# Antibody replacements at the surface of YncA

The target is YncA, an L-amino acid N-acyltransferase from Paenibacillus; the sequence shown may be one domain of the protein. Its binding site spans several loops and the adjoining strands and helices, mixing charged and aromatic side chains.

Target sequence: MIRRAEATDAEAIAQVHVASWQSTYRGIVPDIYLDNMSVERRVEYWGSILSKPLYEHELIVLEQQGQVVGFANGGPNRERKYRYDAEIYALYLLQRVQGQGYGKAMVHQLIESFSREGYRSMLVWALKDNPAVQFYERLGAKPIEQKEIMIGGIALMECALGWGDLTAAL

Starting antibody Fv: VH: QVQLQESGPGLVKPSQTLSLTCTVSGYSSTSIVFDNWIRQHPGKGLEWIGYINSDGATFYNPSLKSRVTISRDTSKNQFSLKLSSVTAADTAVYYCARVEGDKQYWGQGTLVTVSS VL: DVVMTQSPLSLPVTLGQPASISCRSSQSLKKRFVPKNVEWFQQRPGQSPRLLIYGTSDRASGVPDRFSGSGSGTDFTLKISRVEAEDVGVYYCYQYLRSPDTFGQGTKLEIK

Backbone model:
Amino acid sequence: MIRRAEATDAEAIAQVHVASWQSTYRGIVPDIYLDNMSVERRVEYWGSILSKPLYEHELIVLEQQGQVVGFANGGPNRERKYRYDAEIYALYLLQRVQGQGYGKAMVHQLIESFSREGYRSMLVWALKDNPAVQFYERLGAKPIEQKEIMIGGIALMECALGWGDLTAAL
Amino acid sequence: QVQLQESGPGLVKPSQTLSLTCTVSGYSSTSIVFDNWIRQHPGKGLEWIGYINSDGATFYNPSLKSRVTISRDTSKNQFSLKLSSVTAADTAVYYCARVEGDKQYWGQGTLVTVSS
Amino acid sequence: DVVMTQSPLSLPVTLGQPASISCRSSQSLKKRFVPKNVEWFQQRPGQSPRLLIYGTSDRASGVPDRFSGSGSGTDFTLKISRVEAEDVGVYYCYQYLRSPDTFGQGTKLEIK
């Protein structure tokens, strides 16, 4: 079941966030960085986001058998100088629920939310070596920019992928 | 610095297709761009025609949508406007413009007159 | 379509005095997440339009700080704190949040 996140989901979202990073980025991001990720810091972060009376962005969770096993977060494009209206900030699933169409369903729900608000376009950044690049491309996103980013003391390439017409992406 | 220049015929006969090309020169700091066509009728204000974004998606003014095609040729650093079935009401100065973050670059404009 | 209505359409101003141009949209331009999709342009006599303000209130590169933009919802304003001779021209507001993109009808700023 995909639903809007609630304040009580902060710990579950944080656990998914850390676990998904560790499973996705092993072999891409340095092990010491992954092993030192703090669930407690992520609880504080997501708790802060969820404590606000009005959301400034969209945050949804995937729930199975009463457990949060994935989440997606999006909102206005954070680099306001680009005219892509919206951005996916995060999309993570526990490894055991991947490959079953849930990621697609969550992206489509973000697209529906942004289209309802009149947004024309959406952008996502992903590490070039992340399999998610191919996932976004299958959903109709196209590569449009690359930049270097430092994670754990090493340089990695990050790709921007975009949906230029959200009505066509549904 | 990016520079834009419109080119194409200044006189087009009614019922024909108006065809303009915008040539982009200079250095761009990003590949995320929105390439626009805007027109200005004699003695009037500005009217947005449409744009093509960096991934090739197009958006057109609904009042013109059935007659407008905007396309891009990245190998020549050009983007183009075709407006079919023109009438005297399409007489205007046509501008191309590139939106690149907080910067916008406009061509000088080209007058297109639709007349027999 | 969103109609952008400018006021005044003609604005004579004495050099060194402030000027204010109003733009009203026929529909709210506030979105749940992104409220800042109004731009202001200057078109000097015989020239192409030039971006002054983007995101409702942010000055474009190279624009003097005497220009400022503000507003939300349906009401937007461009202000010039001290008008200079080079400010003569036509000023347009513009929105691109709701399709199709639309311009205001223009405000002609003249000295005296």

All structures and binding effects here come from computation rather than measurement. Numbering is sequential along each chain, not by an antibody scheme. Antibody residues are marked heavy or light, and unmarked residues belong to the target. Each candidate is compared with the parent sequence, the best design up to that point.

## The loop contacts around E58, Y84 and E145

The first candidate is heavy S31T + light R32K. Heavy S31 hydrogen-bonds to E145 and the I144 backbone, while light R32 forms a salt bridge with E58 and contacts E117. The variant is predicted to bind about as well as the parent, which stays. Threonine keeps the I144 bond, and lysine keeps the salt bridge while trading E117 for Y55, so similar chemistry appears to serve similarly.

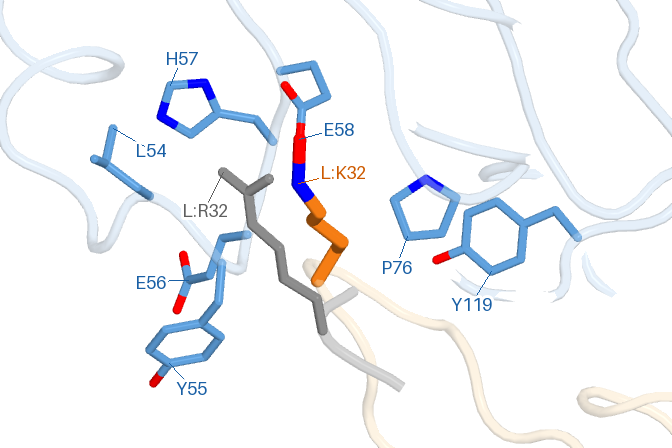
Light R32K near target Y55 and E58, with the old side chain gray, the new one orange and target residues blue. The close-ups each come from a single predicted structure, whose polar contacts are dashed; the description keeps to bonds found in a majority of the models.

In heavy D55N + V99I, the original aspartate contacts K142 and the G164 backbone, and the valine rests against R83. The modelled interface binds far better, and both replacements are carried forward. Heavy N55 hydrogen-bonds to Y84 and the G162 backbone, and heavy I99 stays against R83. A neutral amide may suit nearby backbone carbonyls better than a carboxylate, although neither replacement is isolated.

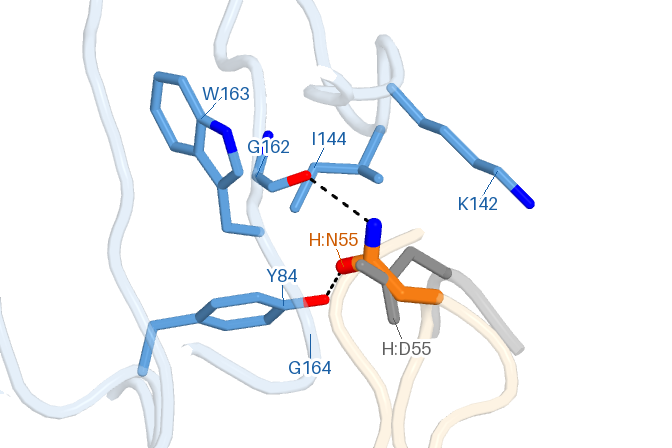
Heavy D55N with target Y84, K142, G162 and G164.

Heavy I32R + light F33Y alters two hydrophobic residues. The isoleucine lies against Y82, Y84, I144 and E145, and the phenylalanine sits among E56, H57, E58, P76, F114 and Y119. In silico, affinity should fall sharply, and the pair is dropped. No reliable binding geometry emerges; burying a charge or an extra hydroxyl could be responsible.

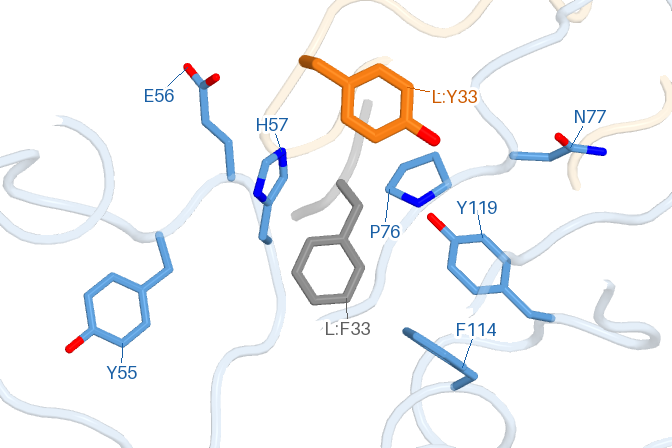
Light F33Y laid onto the earlier design's pose, near target H57, P76, F114 and Y119.

## The R83 and Y84 loop

Next is heavy F34M + light P35W, where the phenylalanine contacts R83 and Y84 and the proline grazes Y119. The parent is expected to remain much the better binder. This complex is also too uncertain to read. Losing an aromatic face, or exchanging a rigid proline for a bulky ring, may disturb the fit.

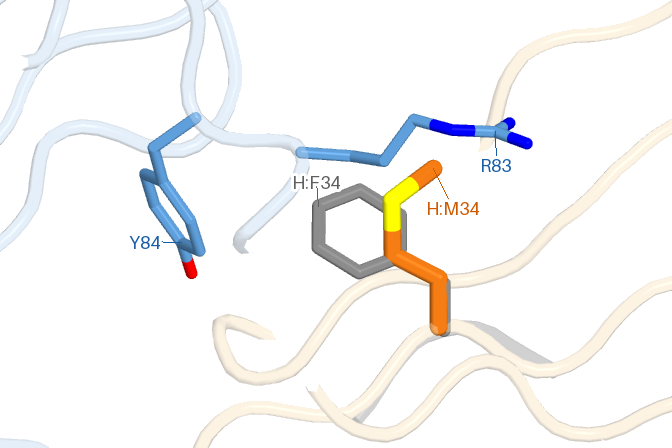
Heavy F34M beside target R83 and Y84.

Light D58S + Y94R replaces an aspartate paired with R80 and a tyrosine at the edge of R83. Binding probably deteriorates greatly in the model, so the parent stands. The serine finds no stable contact, and the new arginine sits close to R83. Both changes plausibly make the antibody less compatible with this positive patch.

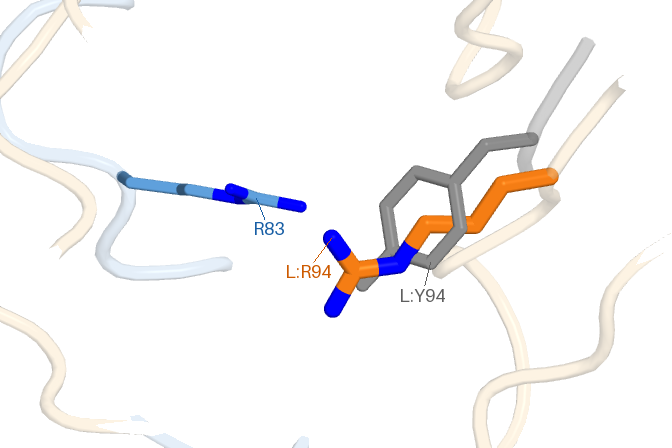
Light Y94R beside target R83.

For heavy S31Y + light E39W, the serine's backbone initially bonds to E145 and the glutamate forms a salt bridge with R83. The variant is predicted to be a far worse binder and is set aside. The tyrosine only brushes E145, while the tryptophan lies against R83 without balancing its charge, and heavy I99 loses R83. Added bulk apparently cannot make up for these losses.

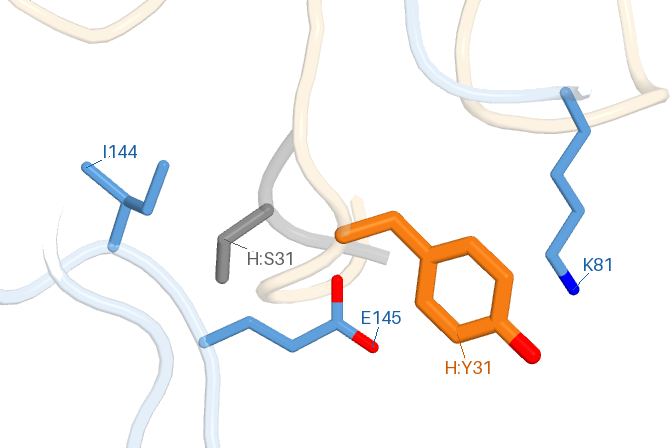
Heavy S31Y near target K81, I144 and E145.

## The strands at I144 and G162 and the neighbouring loop

Heavy S31N changes that serine alone, again starting from its backbone bond to E145. The computed interface binds better, and this candidate becomes the parent. Asparagine makes the same bond, so the contacts do not explain the gain.

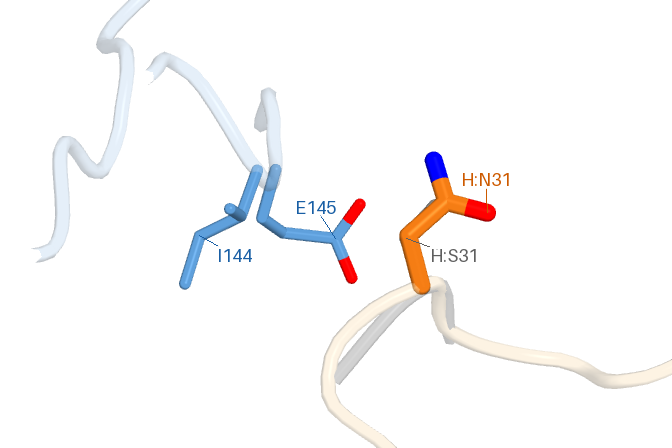
Heavy S31N beside target I144 and E145.

In heavy N55W + light Y96W, the asparagine contacts Y84, G162 and G164, while the tyrosine lies against R83 and bonds through its backbone to R120. The pair should raise predicted affinity, and both replacements are kept. Heavy W55 covers L123, K142, I144, G162 and G164, hydrogen-bonding to the K142 and G162 backbones. Light W96 retains the old contacts and adds Y82, Y84 and Y119. Broader packing is a likely reason, though the credit cannot be divided.

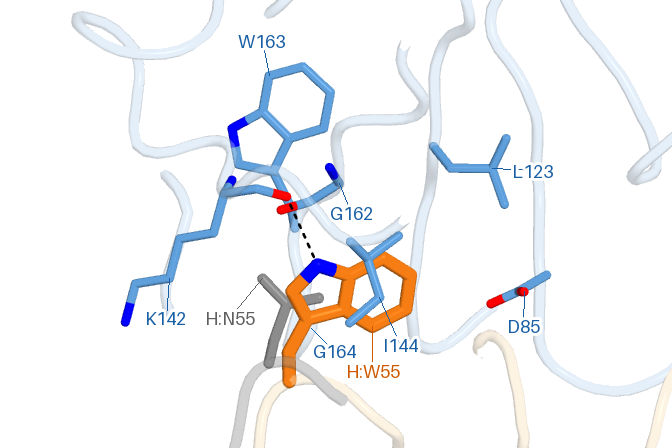
Heavy N55W with target L123, K142, I144, G162 and G164.

Heavy F34Y + W55N changes the ring now against Y84 and D85, together with the tryptophan spanning those strands. The parent is expected to bind better and is retained. Tyrosine adds a hydrogen bond to D85, but asparagine reaches only G162 and G164. Lost hydrophobic coverage may outweigh the new bond.

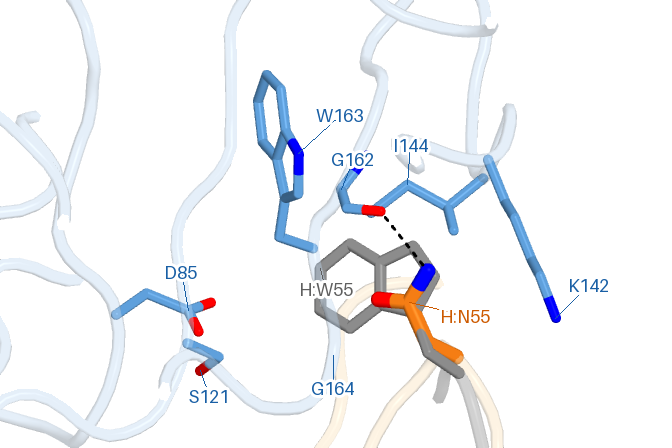
Heavy W55N near target K142, I144, G162 and G164.

Heavy F34Y + D102E alters the same ring at Y84 and D85, along with an aspartate resting on K81. Modelled binding probably deteriorates, and the parent stays. The tyrosine bonds to D85 and S121, the glutamate shifts to Y82, and heavy I32 and W55 both lose L123. The new polar contacts may come at the cost of nearby packing.

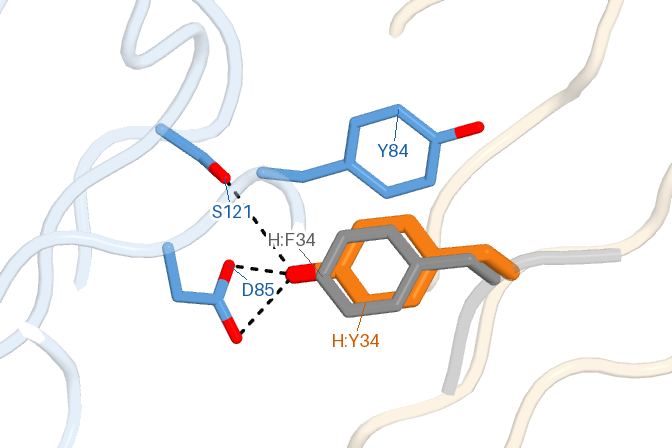
Heavy F34Y with target Y84, D85 and S121.

## The E58 and E117 patch

Light R32G removes a side chain that pairs with E58 and lies against L54 and the like-charged R4; the residue's backbone bonds to E56 and E117. The variant is predicted to be a far worse binder and is discarded. It has no dependable pose, perhaps because glycine leaves the light CDR1 loop too flexible.

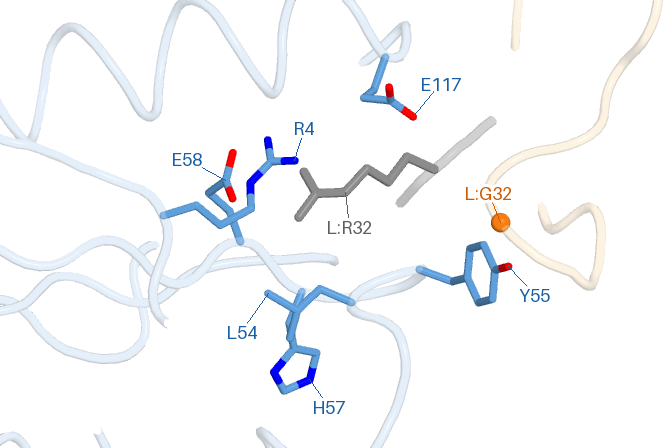
Light R32G laid onto the earlier design's pose, near target R4, L54, E58 and E117.

Light R32Q replaces the same E58-paired arginine with a neutral amide. The computed interface binds about the same, leaving the parent in place. Glutamine keeps only the backbone bond to E117, while heavy N36 gains a bond to Y84. With lysine also tolerated earlier, a long polar side chain appears sufficient, and the salt bridge dispensable.

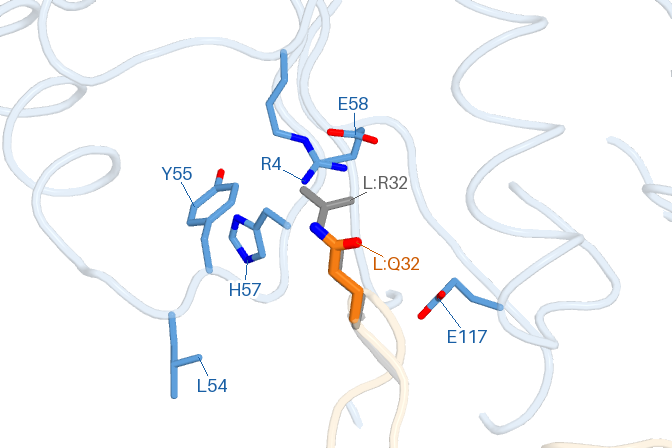
Light R32Q near target R4, L54, E58 and E117.

## The heavy-chain footprint from K81 to D165

Heavy W55N + D102E combines changes to the strand-covering tryptophan and the aspartate at K81. In silico, affinity should drop, so neither is adopted. Asparagine bonds to Y84 and G162 but leaves L123, K142 and I144, and glutamate scarcely reaches K81. Every pairing of heavy F34Y, W55N and D102E is thus predicted to lose, suggesting that more than one is unfavourable, though none is tested alone.

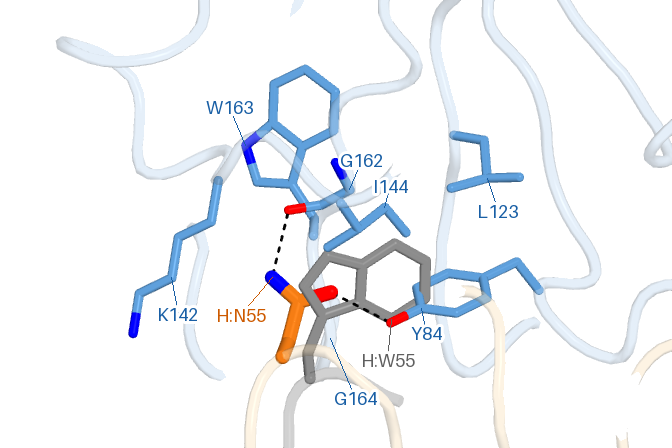
Heavy W55N with target Y84, I144, G162, W163 and G164.

Heavy N31K replaces an asparagine that now bonds to both E145 and the I144 backbone. The variant is expected roughly to match the parent, which is kept. Lysine touches both residues only marginally and forms no salt bridge, while heavy N36 again bonds to Y84. The asparagine's hydrogen bonds therefore seem inessential.

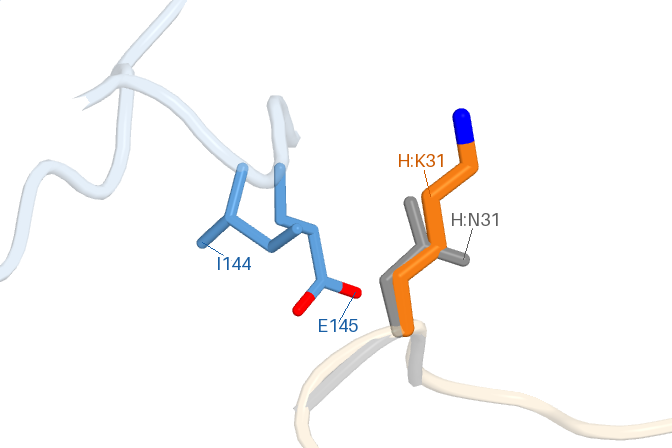
Heavy N31K beside target I144 and E145.

In heavy F59Y + light S99A, the phenylalanine contacts R120 and D165, and the serine just reaches R120. Predicted binding probably weakens, and the pair is not kept. Tyrosine retains only R120, alanine remains peripheral, and heavy I32 and W55 again lose L123. A small shift in packing may account for the result.

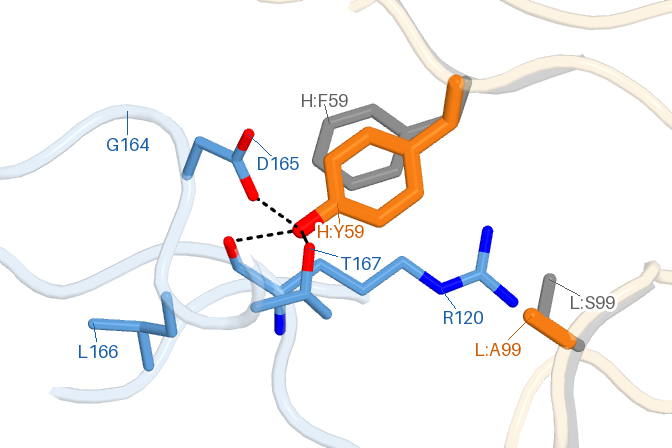
Heavy F59Y + light S99A near target R120, G164 and D165.

## What the YncA surface favours

The best design carries heavy S31N + D55W + V99I and light Y96W. It has a confidently modelled interface and is predicted to bind far better than the starting antibody.

Final sequence: VH: QVQLQESGPGLVKPSQTLSLTCTVSGYSSTNIVFDNWIRQHPGKGLEWIGYINSWGATFYNPSLKSRVTISRDTSKNQFSLKLSSVTAADTAVYYCARIEGDKQYWGQGTLVTVSS VL: DVVMTQSPLSLPVTLGQPASISCRSSQSLKKRFVPKNVEWFQQRPGQSPRLLIYGTSDRASGVPDRFSGSGSGTDFTLKISRVEAEDVGVYYCYQWLRSPDTFGQGTKLEIK

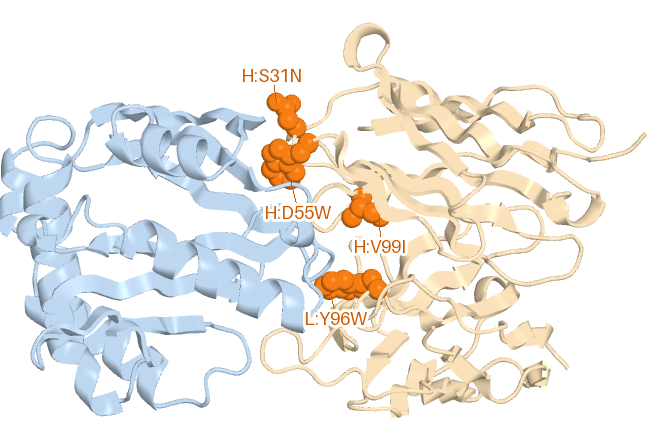
The final complex, with the target pale blue, the antibody pale orange and side chains that differ from the start as orange spheres.

The predictions favour broad aromatic coverage: tryptophan at heavy 55 over L123, K142 and I144, and at light 96 across Y82 to Y84. Heavy I32 and I99 and the phenylalanines at heavy 34, heavy 59 and light 33 supply further hydrophobic packing. Acidic residues at light 39, 58 and 101 complement R83, R80 and R120 in the modelled complexes. Heavy 31 favours asparagine or lysine over serine, and light 32 accepts arginine, lysine or glutamine.

The clearest thing to avoid is glycine at light 32. The predictions also disfavour positive charge beside R83 or at heavy 32, removal of the acidic partners of R80 and R83, and added hydroxyls on the interface phenylalanines, although this evidence comes only from paired replacements.